Engineer: A histidine flanked by tyrosines marks this site on barley Barwin. The target sequence is: QQANDVRATYHYYRPAQNNWDLGAPAVSAYCATWDASKPLSWRSKYGWTAFCGPAGPRGQAACGKCLRVTNPATGAQITARIVDQCANGGLDLDWDTVFTKIDTNGIGYQQGHLNVNYQFVDCRD

The starting nanobody, numbered sequentially, is: EVQLVESGGGLVQPGGSLTLSCAASGFTFSGYIMAWYRQAPGKKRELVAYIKEFGRAYYMKSVKGRFTISRDNAKNSVYLQMNSLRAEDTAVYYCAAGLHPTRADYWGQGTLVTVSS

Predicted complex (target, then binder):
């Protein structure tokens, strides 16, 4: 499954500062219920994102899945792991581990979001 | 007209607590990210905490675990509960609102918090 021209906002999860702990009080990710006990190598393998569509599984079924996220304005790509829900109709990317990596020209920061394409991909766990 | 009105600042001893409040009007509060910033004399204004529309929050490292941001959409209000206050928390605290977590569109006038023996 995939989608194009998807709104991607950002959030400060601070994964490294929070020891990649999905259940930390400062993180409180939706997917922590099922994934907080995963080893650090899994939790830190990819940057984090919240996912709310428009195409793909919903709720728990989306947790732990991986997205290849593309900024079509620059061609920048990165793989991110779904750790949370959102309400913006698209993606809410962790700032440090995802958003800054694909906002290479700074326009997404200036506008407060990117428009991205995404594709569900194998996490290769 | 958009207004953000802070209250609750004052003088407090180290280790003490204060609750800052911000009453908002003139925009659809529930659709905005609300934030607290602070500015000490001679320093740049810095982000202290924000809270997204549905309650996800961020805290700067030096206040994490001591401060709690919350919002009440029914009262168009945002709060900052400040515990275990330290001298370095002394600053003017500003309420802010925006559609982006780290870039505010609207600002309050500020409320002074002084932490001193």

Analyst: That histidine is Barwin's H11. All structures and binding effects here are computed estimates that await experimental confirmation.

Engineer: The first candidate is A57T/H100R/R103G. In the binder, A57 grazes Barwin's H11 and A26, H100 hydrogen-bonds to the target backbone at Q111 and G112, and R103 contacts target Y109 and Q110. Where does it stand against the start?

Analyst: Far ahead in predicted binding, so all three substitutions carry forward. R100 takes over R103's role in CDR3, lying against Barwin's Y109 and bonding to its Q110 backbone, while T57 and G103 make little contact. Arginine may reach that helix better from 100, but the substitutions aren't separated here.

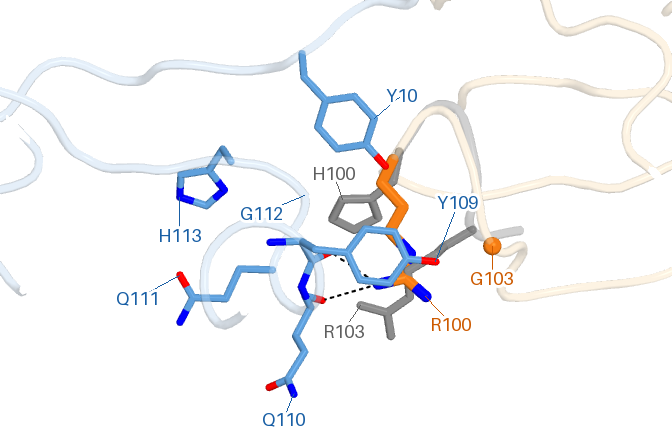
H100R and R103G near Barwin's Y109 to G112, with old side chains gray, new ones orange and target residues blue. Throughout, dashed lines are the polar contacts of just the one model drawn; some don't hold up in repeat predictions, and the text doesn't count them.

Engineer: F54 rests against Barwin's A87, P101 against its Y10, and T102 against its Y12 while bonding to Y10. Rate F54M/P101I/T102F for affinity.

Analyst: Strongly negative, as predicted. I101 spreads over target Y10, H11 and Y12, and F102 reaches target W95, but M54 hardly meets A87. Extra hydrophobic contact apparently doesn't ensure a better fit.

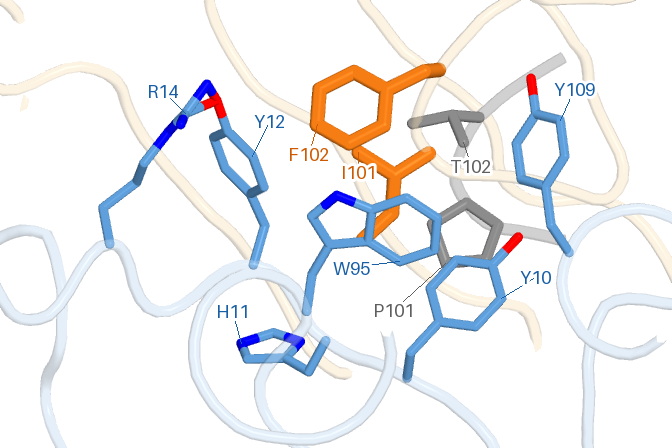
T102F and P101I near Barwin's Y10, Y12 and W95.

Engineer: R100S/P101Q/G103M changes the CDR3 residues facing Barwin's Y10, Y109 and Q110. Will the target be bound less tightly?

Analyst: Yes, far less tightly in the predictions. No reliable pose emerges, so blaming the lost arginine or proline's rigidity is conjecture.

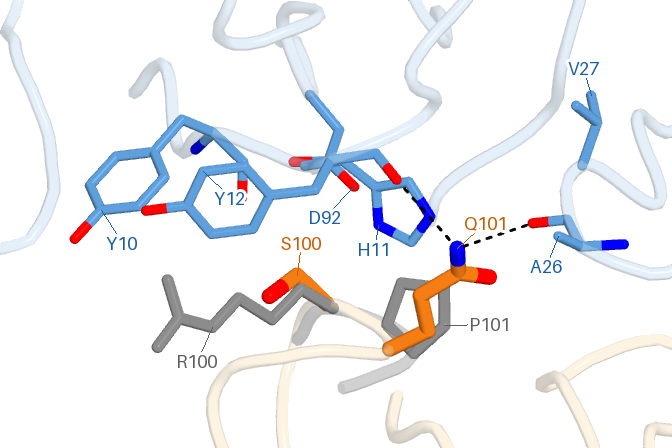
R100S and P101Q, with the old binder overlaid on the new pose, near Barwin's Y10, H11 and Y12.

Engineer: I only have budget for improvements. K52 forms a salt bridge with Barwin's D92 and contacts its Y10 and H11; F54 and Y58 touch its A87 and Y12. Does K52L/F54L/Y58I qualify?

Analyst: It doesn't; predicted binding drops sharply, and the binder's placement is uncertain. Leucine cannot replace lysine's charge pairing, though any of these CDR2 substitutions could contribute.

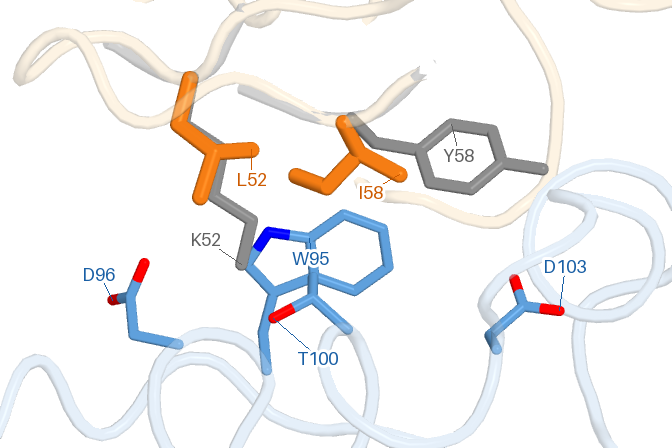
K52L and Y58I, with the old binder overlaid on the new pose, near Barwin's W95 and D96.

Engineer: G31 has no steady contact, T102 meets Barwin's Y10 and Y12, and G103 brushes its Y109. Following G31S/T102D/G103R, how does the binder compare with the best design so far?

Analyst: It is predicted to bind worse. D102 hydrogen-bonds to target Y10 and Y12, while S31 and R103 add little contact. That doesn't explain the loss.

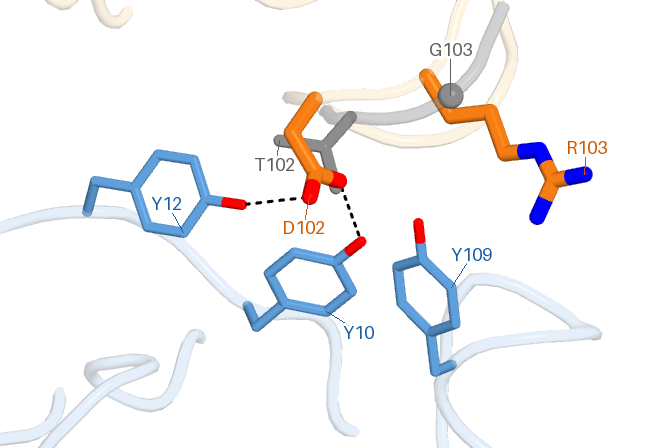
T102D and G103R near Barwin's Y10, Y12 and Y109.

Engineer: R100H alone replaces the arginine at Barwin's Y109 and Q110. Where does that stand?

Analyst: Far behind in computed binding, with no dependable pose. The start also has histidine there, but alongside R103, which suggests this target helix needs an arginine against it.

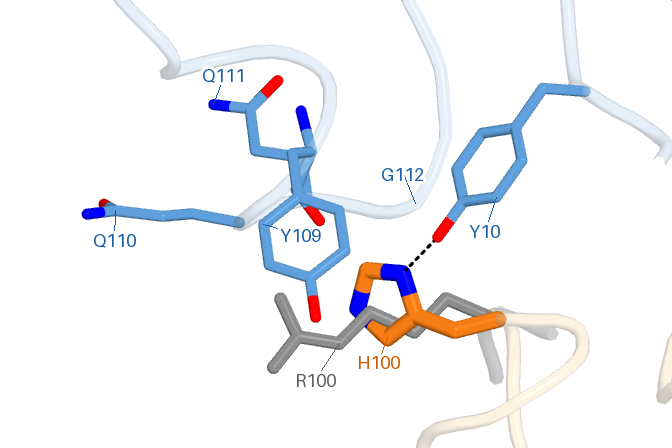
R100H near Barwin's Y109 and Q110.

Engineer: Rate T102D alone, which replaces the threonine bonded to Barwin's Y10 and touching its Y12.

Analyst: Positive for predicted affinity, and it is kept. D102 stays against target Y12 but shows no bond to Y10, so the contacts leave the gain unexplained. The earlier loss with T102D probably involves G31S, G103R or both.

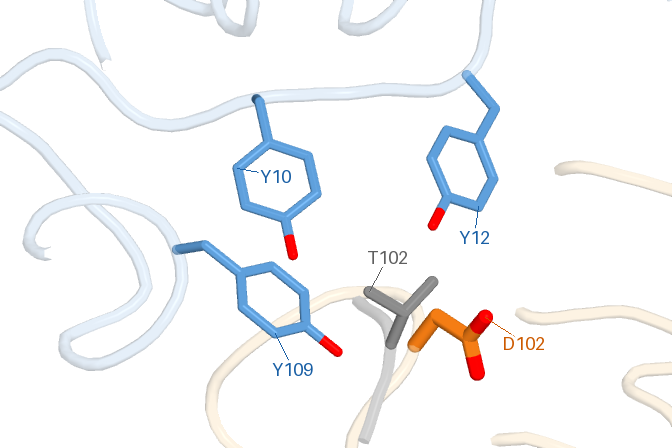
T102D near Barwin's Y10 and Y12.

Engineer: F54G removes the ring lying against Barwin's A87. Will binding be looser?

Analyst: Probably, the predictions suggest. G54 scarcely reaches target A87, and glycine may also make the loop floppier.

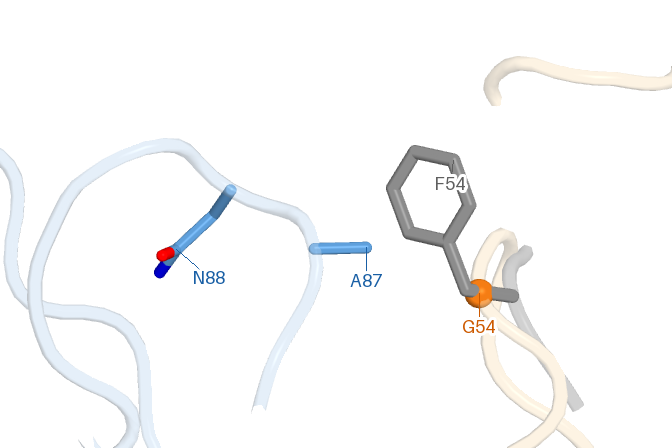
F54G near Barwin's A87 and N88.

Engineer: F54H puts a different ring beside Barwin's A87. Does it earn a place in my budget?

Analyst: It does; predicted binding rises slightly, and H54 joins the best design so far. It retains contact with target A87, and a smaller, more polar ring may suit that loop.

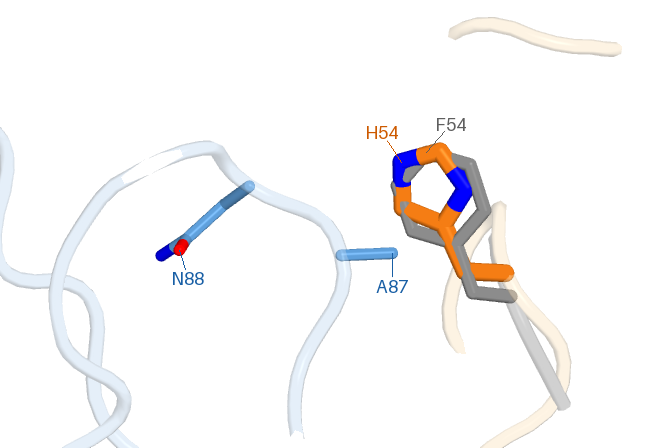
F54H near Barwin's A87 and N88.

Engineer: L99 only grazes Barwin's G112. How does the binder compare after L99S?

Analyst: It binds worse, as modelled. S99 brushes target Q111 and G112, and the binder's R56 loses its salt bridge to target D92. Leucine may support CDR3's shape and so affect how the whole binder sits.

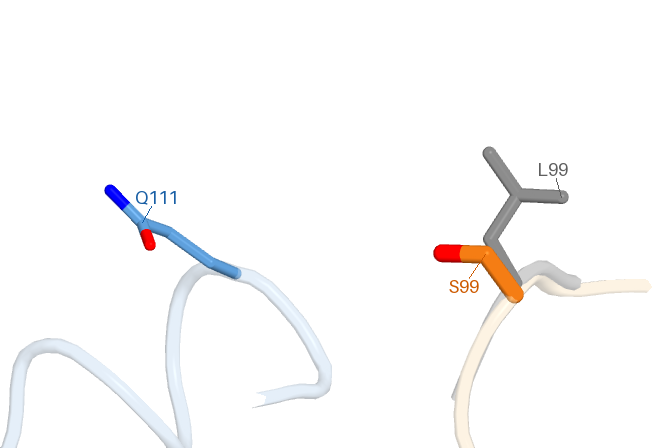
L99S near Barwin's Q111.

Engineer: H54 touches Barwin's A87, T57 skims its H11, and D102 leans on its Y12. Where does H54I/T57N/D102M stand?

Analyst: Far behind in predicted binding, with no trustworthy placement. It removes two residues that each helped on their own, which plausibly contributes.

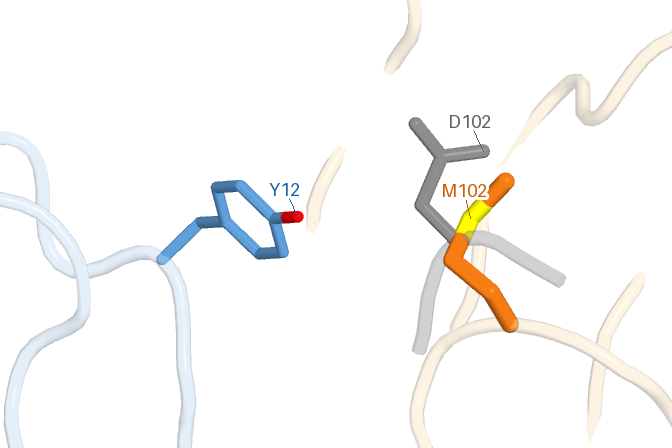
D102M near Barwin's Y12.

Engineer: R56, in CDR2, forms salt bridges with Barwin's D84 and D92, lies against its H11, and hydrogen-bonds to its Y13 and Q85 backbone. Rate R56D.

Analyst: Strongly negative for expected affinity. The pose is unresolved, but an aspartate would likely be repelled by the two target aspartates.

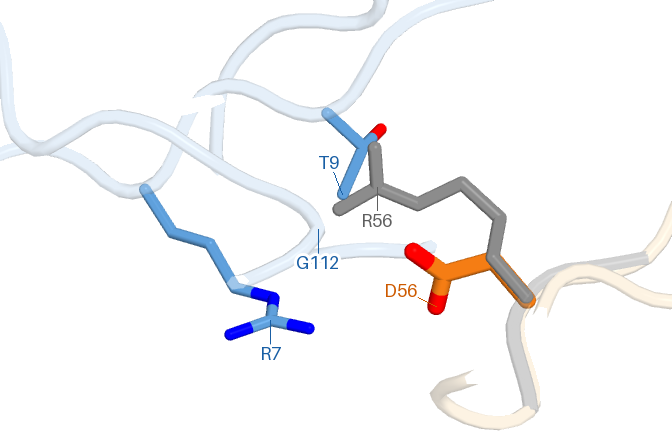
R56D, with the old binder overlaid on the new pose, near Barwin's R7, T9 and G112.

Engineer: H54N/Y58N/R100H alters the residues against Barwin's A87, Y12 and Y109. Is the target held less tightly?

Analyst: Yes, much less, by prediction, and no clear pose forms. R100H is damaging alone in an earlier design, so the asparagines can't be judged separately.

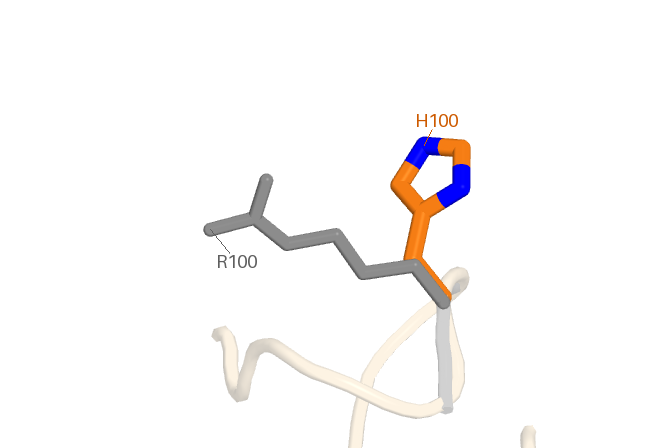
R100H, with the old binder overlaid on the new pose and no target residue close enough to draw.

Engineer: R56H replaces the arginine bridging Barwin's D84 and D92. Does it qualify for the budget?

Analyst: It doesn't; computed binding goes down. H56 still touches target H11 and hydrogen-bonds to D84, but both salt bridges disappear. Shorter and mostly neutral, histidine seems to avoid aspartate's repulsion without supplying arginine's attraction.

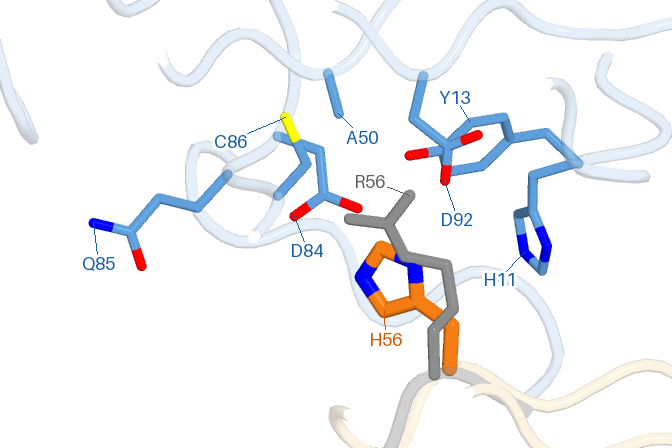
R56H near Barwin's H11, D84 and D92.

Engineer: H54L exchanges the ring at Barwin's A87 for an aliphatic chain. How does it compare?

Analyst: It is expected to bind worse. L54 still sits against target A87, so that contact alone seems insufficient.

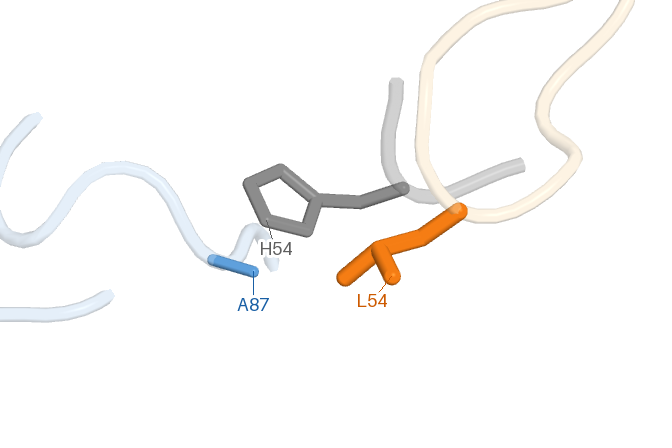
H54L near Barwin's A87.

Engineer: And where does H54V stand, with a shorter branched chain facing target A87?

Analyst: Behind the best design so far, in the predictions. V54 also keeps the contact. Histidine's flat shape or polarity may matter, though the contacts don't show why.

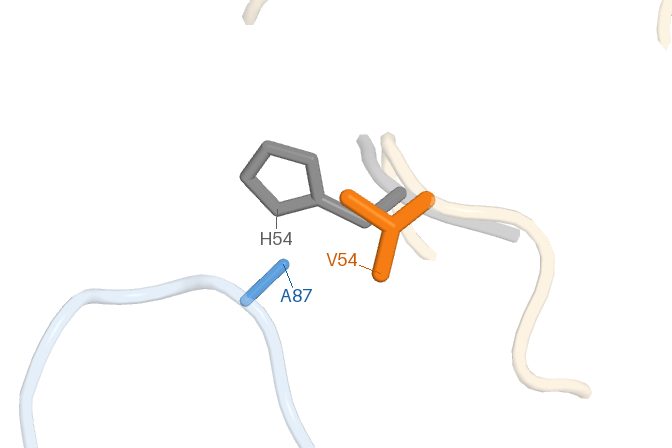
H54V near Barwin's A87.

Engineer: With H54 and D102 in place, R100 lies against Barwin's Y109 and bonds to its backbone. Rate R100H here.

Analyst: Strongly negative for predicted affinity. H100 bonds to target Y10 and touches G112, but leaves Y109. Those contacts apparently can't replace arginine's long reach to the helix.

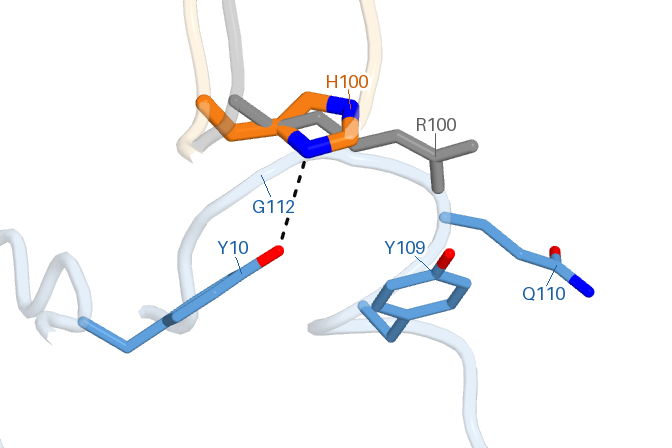
R100H near Barwin's Y10, Y109 and G112.

Engineer: Which design is best overall?

Analyst: The one carrying F54H/A57T/H100R/T102D/R103G, predicted to bind far better than the start, with a confidently modelled interface: EVQLVESGGGLVQPGGSLTLSCAASGFTFSGYIMAWYRQAPGKKRELVAYIKEHGRTYYMKSVKGRFTISRDNAKNSVYLQMNSLRAEDTAVYYCAAGLRPDGADYWGQGTLVTVSS

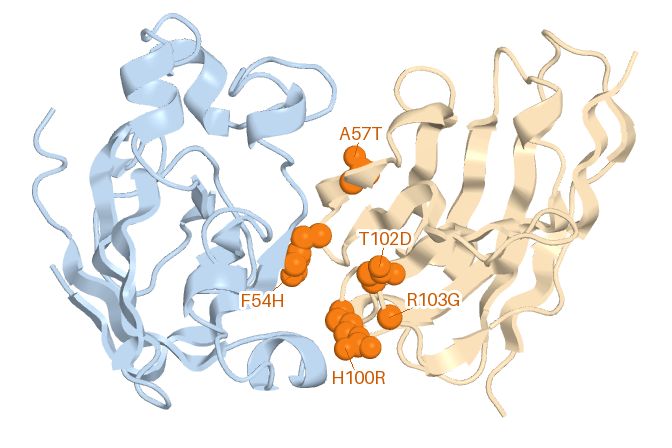
The final complex, with Barwin pale blue, the binder pale orange and side chains that differ from the start as orange spheres.

Engineer: What does this target want from a binder?

Analyst: The predictions favor long, positively charged side chains: R56 between Barwin's D84 and D92, R100 against its Y109, and probably K52 beside its D92. Around them, the binder's Y50, Y58 and P101 cover target Y10 to Y12, and framework K64 reaches target N18 and A26, though none of these four is changed alone.

Histidine is favored at binder position 54, narrowly over phenylalanine, as are aspartate over threonine at 102 and leucine over serine at 99. T57 and G103 come along without separate evidence. The predictions argue against aspartate or histidine at 56, histidine at 100, aliphatic chains at 54, and trading several polar or aromatic contacts for greasier ones at once.